# Shaping a nanobody against a bacterial PilZ domain-containing protein

The target is a bacterial PilZ domain-containing protein: MSSDSRFTNNGEINHRTKPRIYEPFPAKVRGVDTNGEAFRIETVIDNLSTGGVYLRLAQPVEQGAKLFIMIRLSTAKSDEMPAPRVAARGVVLRAEPQPDGVYGLAIAFTRHRFLES

The starting nanobody, numbered sequentially along its chain: DVQLVESGGGLVQPGGSLRLSCAASGRTSSIKIMGWFRQAPGKAREFVVAITRKGRTADAVSLEGRFTISRDNAKNTVYLQINSLRPEDTAVYYCASDRDDSLVDADVLEFWDYWGQGTLVTVSS

A model of the two together, with the target as the first chain:
């Protein structure tokens, strides 16, 4: 089955096929790890849709963990140009161990705000 | 439909102490976190401190522990104890509440559901 979210399987729009943006947008992530310790991390995302984000963290978080994520919707390194941001609360749907010791996290947004600057 | 009413503001001398109260009414069963923000003249509203229903707290690091929050769940009321008051603490203090008990994003203004009208604290020089 094709994973292209812009095209339907069998010619119809798939309800699950919201477009994904595959850009390494900068993100700030806050949460509580499996030891109950608060953390704050800067990273980049792997991809984003209106319903969620995929990103990688070194911190061990469980499925169902609640995170806060701030995503800057620009890959430009200069802060001289304003860029929109997404402030989101999310829940970890799955945590996928990676060979390099980090975890790939599929995160569903439970609440988000679009911030113009 | 939660209402928050602050009280206890006023004029205090530097080095003094003050206790603010915030009483919640309406759909109070939905409240999982309450907190305090402040806004000095000409400045952005900033996070002070928050407390969850279960009593866990978070405070702004820049305030160096001079602000202590407590909660009386039976009265749906939170209190802010402010010690060692300084002129820079002069501000309108706002109570806020939210349906999620996340402390890691307590400083994000845009996520708080309900706000009080504010109570003015003036620290005279």
């Amino acid at each position: 089955m094709s994973s292209d979210s812009r095209f339907t399987n069998n010619g119809e729009i798939n309800h699950r096929t919201k477009p994904r943006i595959y850009e390494p947008f900068p993100a700030k992530v806050r949460g509580v790890d499996t030891n109950g310790e608060a953390f704050r991390i800067e990273t980049v995302i792997d991809n984003l849709s209106t319903g969620g984000v995929y990103l990688r963290l070194a911190q061990p978080v469980e499925q169902g963990a609640k995170l806060f994520i701030m995503i800057r919707l620009s890959t430009a390194k200069s802060d001289e140009m304003p860029a929109p941001r997404v402030a989101a609360r999310g829940v970890v749907l799955r945590a996928e161990p990676q060979p390099d010791g980090v975890y790939g996290l599929a995160i569903a947004f439970t609440r988000h705000r679009f911030l113009e600057s | 439909d939660v209402q928050l009413v602050e009280s206890g503001g006023g004029l205090v001398q530097p080095g003094g102490s003050l206790r603010l109260s915030c009483a919640a009414s309406g759909r109070t069963s939905s409240i999982k976190i309450m907190g305090w923000f402040r806004q000095a003249p000409g400045k952005a509203r900033e996070f002070v401190v928050a407390i969850t229903r279960k009593g866990r707290t978070a405070d702004a690091v820049s305030l160096e522990g001079r602000f202590t929050i407590s909660r009386d769940n039976a009265k749906n009321t939170v209190y802010l104890q402010i010690n060692s008051l300084r002129p820079e603490d002069t501000a309108v203090y706002y109570c806020a509440s939210d349906r999620d008990d996340s402390l890691v994003d307590a400083d994000v203004l845009e996520f708080w559901d309900y706000w009080g009208q504010g109570t003015l604290v003036t620290v005279s020089s």

All the structures and binding outcomes here come from computation, and none has been measured.

## CDR3 and the target's strands

Can we order the nanobody with D107S and expect no loss of binding? No, predicted binding drops steeply. In the starting design, our first baseline, D107 sits in the CDR3 loop and forms a salt bridge with the target's R30. Serine is polar but has no negative charge to pair with arginine, and the mutant cannot be placed reliably on the target. The charge pair probably helps locate the loop, and D107 stays.

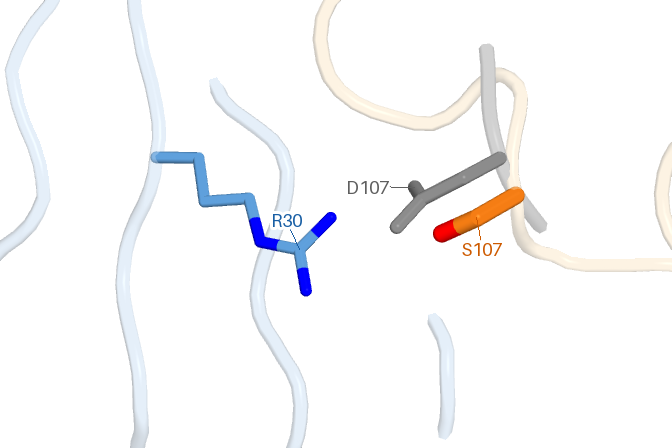
D107S beside target R30, with the old side chain in gray, the new one in orange and the target in blue. Each close-up shows one of several predicted models, with close polar atoms joined by dashes; the text counts only contacts that most of the models share.

Is F111L tolerated without loss of predicted affinity? Yes, and the computed affinity even improves. The binder's F111, also in CDR3, lies against target F68, A87, A88, R89, R111 and R113, with a backbone hydrogen bond to R111. Leucine keeps that bond and the packing against F68 and R89. Its smaller footprint does not explain the gain, though a branched aliphatic side chain may fit here more comfortably than a rigid ring. L111 joins the baseline.

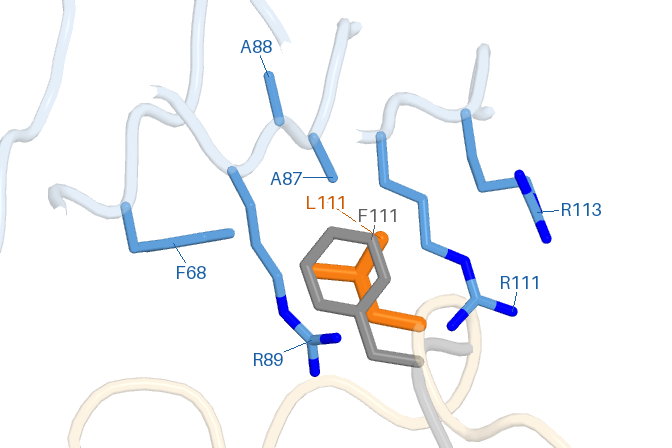
F111L among target F68, A87, A88, R89, R111 and R113.

Is the target predicted to be bound less tightly after D105M? Yes, far less tightly in the model. D105 in CDR3 rests against target F68 and makes a salt bridge with target R89. Methionine could in principle pack against the ring, but it cannot replace the charge, and no convincing bound arrangement emerges. The baseline keeps its aspartate.

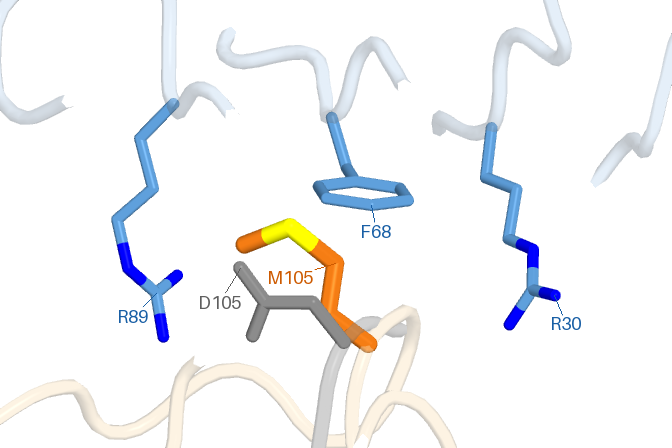
D105M with target R30, F68 and R89.

Would you expect D100M to help this binder engage the target? No, it is predicted to hinder engagement severely. In the baseline, D100 of CDR3 lies against target R89. The methionine meets target R30 instead, and the nanobody shifts position. Binder R99, V108 and E110 pick up packing against target V32, M70 and F68 respectively, and R99 leaves the like charge of target R111. Meanwhile, binder D98 loses its salt bridge to that arginine, and binder D105 comes off F68. The new contacts apparently do not make up for the arrangement they replace, so the change is dropped.

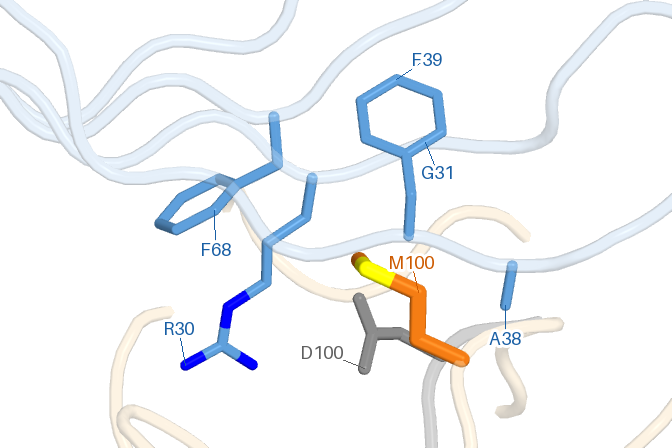
D100M, with the old binder overlaid on the new pose, near target R30, G31, A38, F39 and F68.

## Around target F68 and R89

Does the L111G mutant retain less predicted affinity than the baseline? Yes, it is computed to retain much less. The binder's leucine covers target F68 and R89 while its backbone bonds to target R111. Glycine removes the side chain and makes the backbone more flexible, and the model finds no dependable way to seat the mutant. Either effect could contribute, and leucine stays.

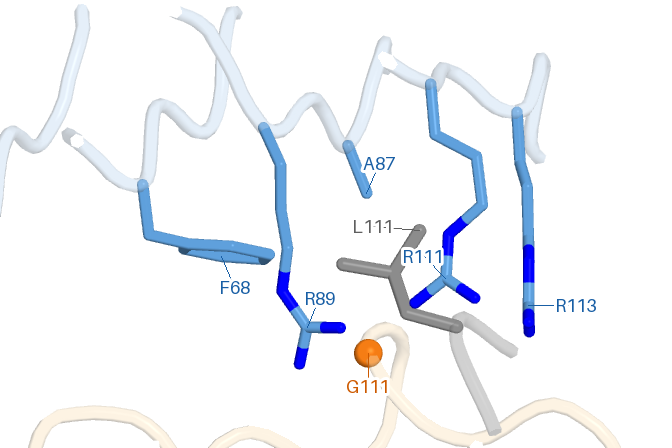
L111G facing target F68, A87, R89, R111 and R113.

Could we order D105Y without worrying about predicted binding? No, binding is expected to fall sharply. Tyrosine offers a ring that might stack against target F68, where the aspartate rests, and a hydroxyl that might reach target R89. It cannot form the aspartate's salt bridge, however, and the mutant has no reliable placement. As with methionine, the missing charge is a likely cause, and the baseline stands.

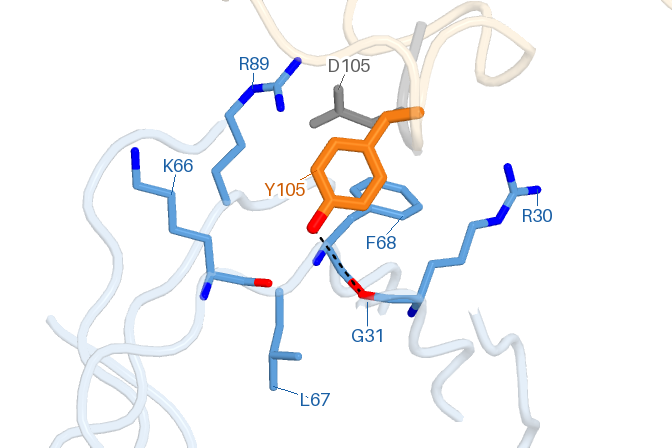
D105Y with target R30, G31, K66, L67, F68 and R89.

Does the modelled affinity tolerate L111S? No, a large loss is predicted. Serine keeps the backbone hydrogen bond to target R111 and adds one to target R89, but the leucine's packing against F68 and R89 is gone. Binder E110 also stops leaning on target R113. Taken with the glycine result, this suggests that position 111 needs a hydrophobic side chain, and that backbone bonds cannot stand in for it. We keep L111.

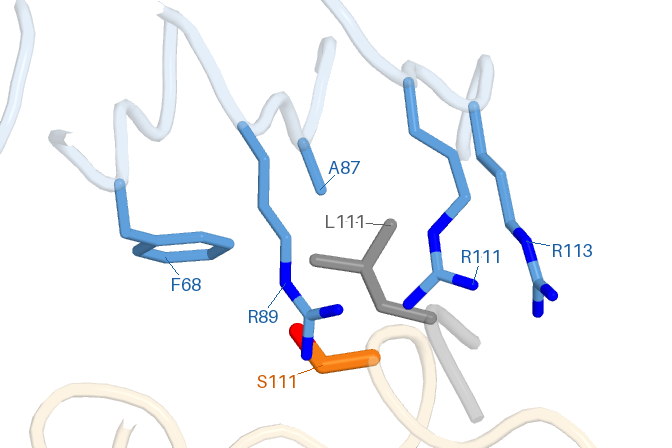
L111S alongside target F68, A87, R89, R111 and R113.

Will the modelled hold on the target be looser after V108F? Yes, it is predicted to be much looser. V108 in CDR3 touches target F68. Phenylalanine keeps that contact and reaches target M70 as well, but binder E110 loses its packing against target R113. The larger ring may push the neighbouring stretch of loop out of place, so that touching more of the target comes at a net cost. Valine remains.

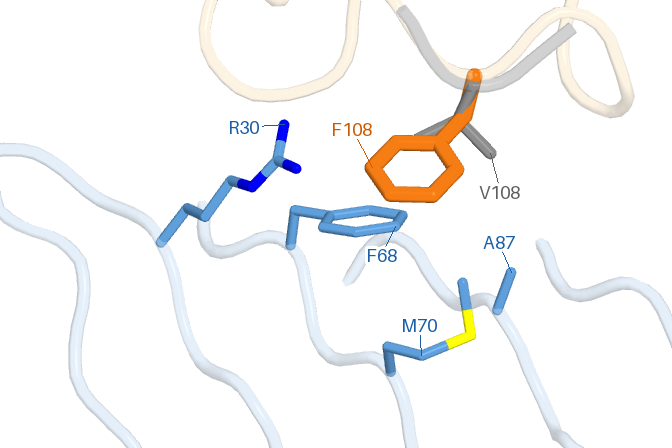
V108F near target R30, F68, M70 and A87.

## Target R30 and its neighbours

Should V104S help the binder engage the target? No, predicted engagement weakens. V104 in CDR3 makes a backbone hydrogen bond to target R30 and packs against the same residue. Serine preserves the bond but gives up the packing, and binder E110 again loses its packing with target R113. Arginine has a hydrocarbon stem below its charged tip, which probably suits valine better than a small polar group. The change is set aside.

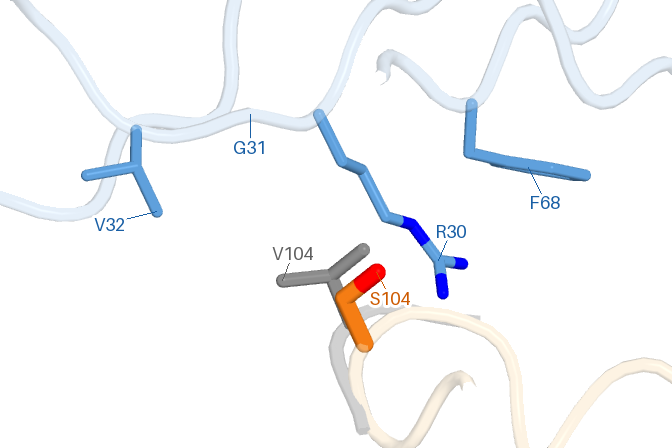
V104S beside target R30, G31, V32 and F68.

Does D107S, made now on the baseline carrying L111, leave less predicted affinity? Yes, the computed affinity is again far lower. The binder's salt bridge to target R30 is removed, and once more no trustworthy complex emerges. The gain at position 111 does not appear to make this charge dispensable, so D107 is retained.

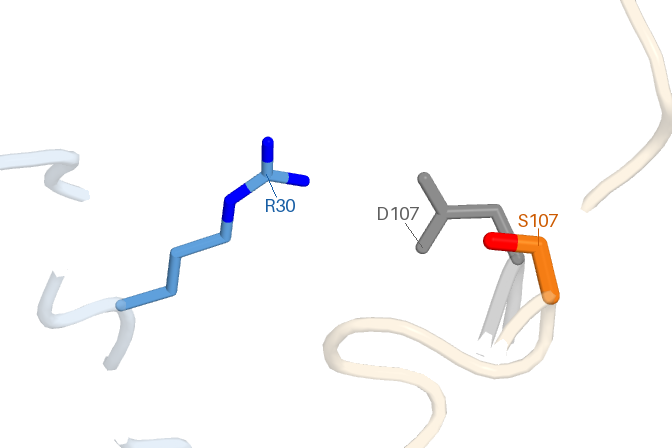
D107S next to target R30.

Is D105W safe to order, as far as predicted binding goes? No, the model expects a steep drop. Tryptophan spreads across target R30, K66, L67, F68 and R89, and binder L111 gains a backbone hydrogen bond to R89. Yet the aspartate's salt bridge to R89 disappears, as does the packing of binder E110 against target R113. Methionine, tyrosine and tryptophan all point to a need for the charge, although each is also bulkier than aspartate, so size may share the blame. D105 stays.

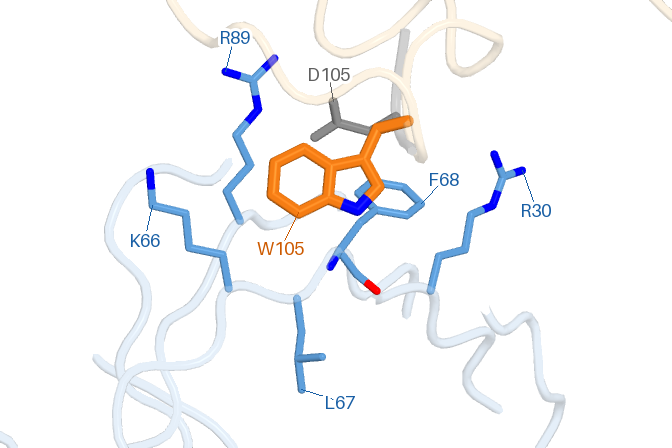
D105W with target R30, K66, L67, F68 and R89.

## The flanks of the CDR3 contact

Is D113K tolerated with the computed affinity intact? Yes, predicted affinity is about unchanged. The binder's D113, late in CDR3, forms a salt bridge with the target's R111, whereas lysine only grazes that residue. Even reversing the charge costs little, perhaps because the flexible lysine can turn toward solvent. Seeing a salt bridge in a structure therefore does not tell us how much it matters. With no clear gain, the baseline keeps D113.

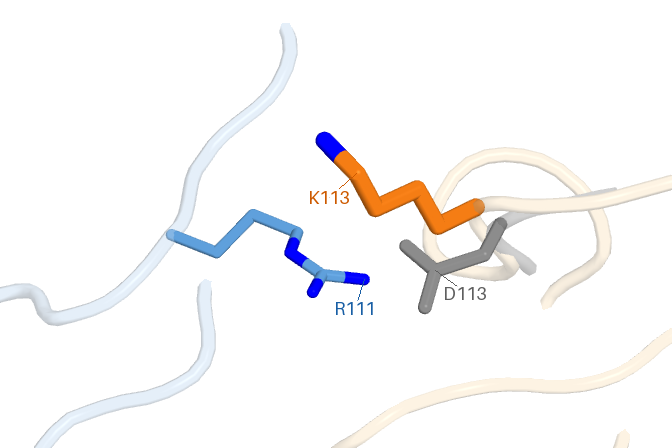
D113K beside target R111.

Do we predict that the target is bound less tightly after V104I? No, it is modelled as bound more tightly. Isoleucine keeps the valine's backbone hydrogen bond and packing with target R30, and its extra carbon extends the contact to target L67 and F68. This fits the serine result, since nonpolar surface at this position seems to pay. I104 is carried forward alongside L111.

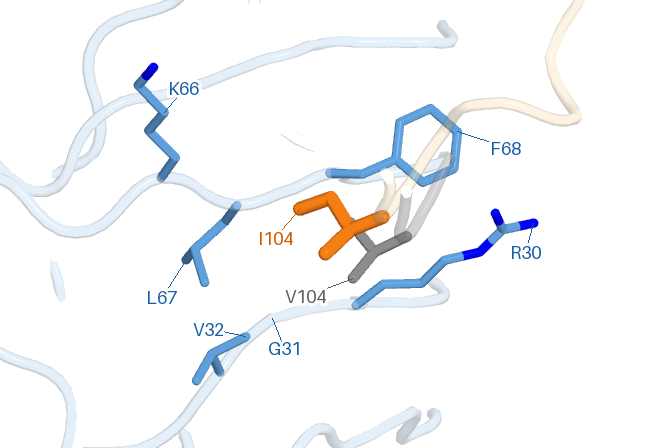
V104I among target R30, G31, V32, K66, L67 and F68.

Would you expect E110T to improve engagement? No, the prediction is for far poorer binding. E110 in CDR3 forms a backbone hydrogen bond to target R113 and lies along both R113 and L115. Threonine is shorter, uncharged and branched close to the backbone, and the mutant's position on the target becomes uncertain. Lost reach is a plausible reason, as is lost negative charge near an arginine, and this mutant cannot separate them. Glutamate stays.

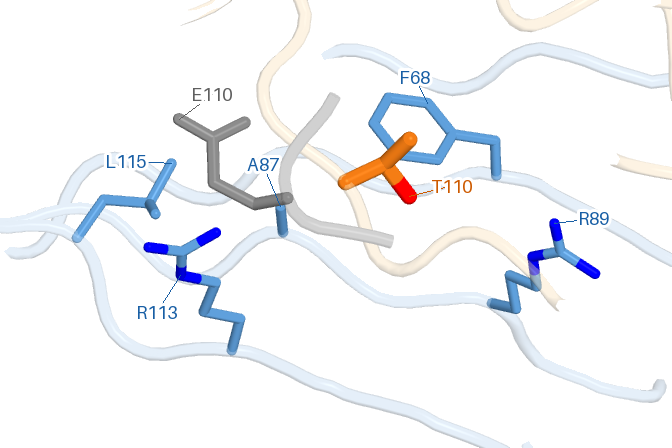
E110T with target F68, A87, R89, R113 and L115.

Does the I104L mutant hold less modelled affinity than the baseline? No, it is predicted to hold about the same. Leucine keeps the backbone bond to target R30 and the packing with R30 and L67, while touching G31 in place of F68. Binder D100 also switches its salt bridge from target K66 to R89. These exchanges seem to balance, and the baseline continues with isoleucine.

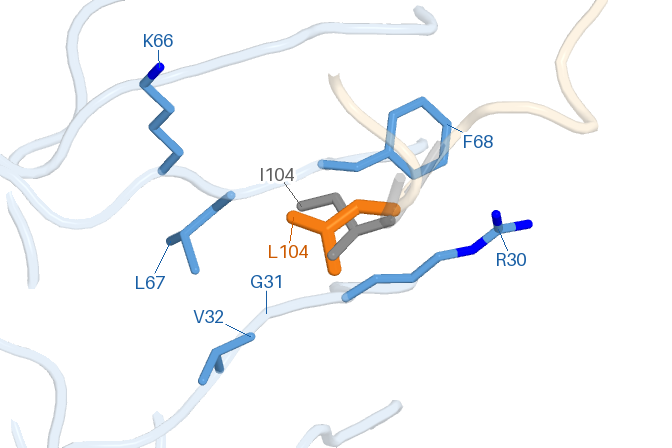
I104L among target R30, G31, V32, K66, L67 and F68.

## The CDR1 loop

Can we order I33A without expecting to lose binding? Yes, binding is predicted to improve. Neither isoleucine nor alanine at this CDR1 position makes a lasting contact with the target, so the contacts do not explain the result. A smaller side chain might let CDR3 settle differently against the nanobody's own surface, but that is conjecture. A33 enters the baseline.

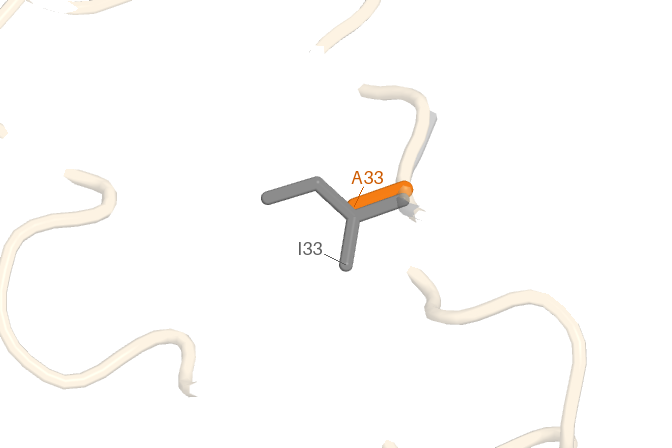
I33A, with no target residue close enough to be drawn.

## The whole interface

The best design overall carries I33A+V104I+F111L. It is predicted to bind far better than the starting nanobody, and its interface is modelled with confidence.

Its sequence is: DVQLVESGGGLVQPGGSLRLSCAASGRTSSIKAMGWFRQAPGKAREFVVAITRKGRTADAVSLEGRFTISRDNAKNTVYLQINSLRPEDTAVYYCASDRDDSLIDADVLELWDYWGQGTLVTVSS

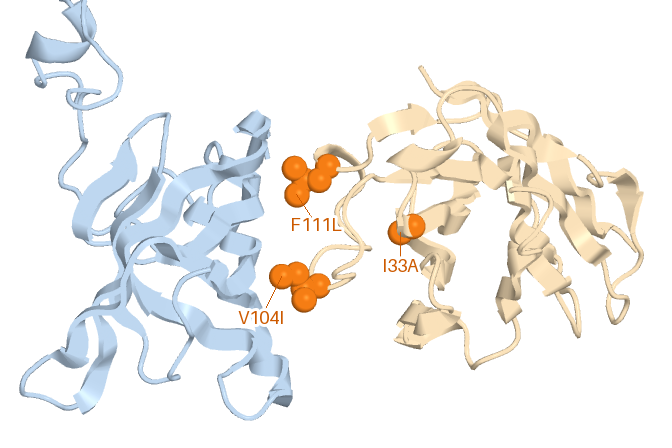
The final complex, with the target in pale blue, the binder in pale orange and the side chains that differ from the start as orange spheres.

What, then, does this target want from a binder? The predictions favor an acidic CDR3 laid across its arginine-rich strands. Binder D105 pairs with target R89 and binder D107 with target R30, while D100 lies against target R89 and bridges to K66, and E110 runs along target R113 and L115. Every neutral replacement tried at these positions brings a large predicted loss. The charge on binder D113 seems much less important.

Between the acids, the predictions favor medium-sized aliphatic side chains gathered around target F68: isoleucine or leucine at 104, valine at 108 and leucine at 111. Backbone hydrogen bonds accompany this packing, from binder 104 to target R30, from 110 to target R113, and from 111 and W112 to target R111. Away from the contact, alanine is favored over isoleucine at 33. The changes to avoid, by these predictions, are serine at 104, serine or glycine at 111, a bulky ring at 105 or 108, and any trade of a key acid for more hydrophobic surface.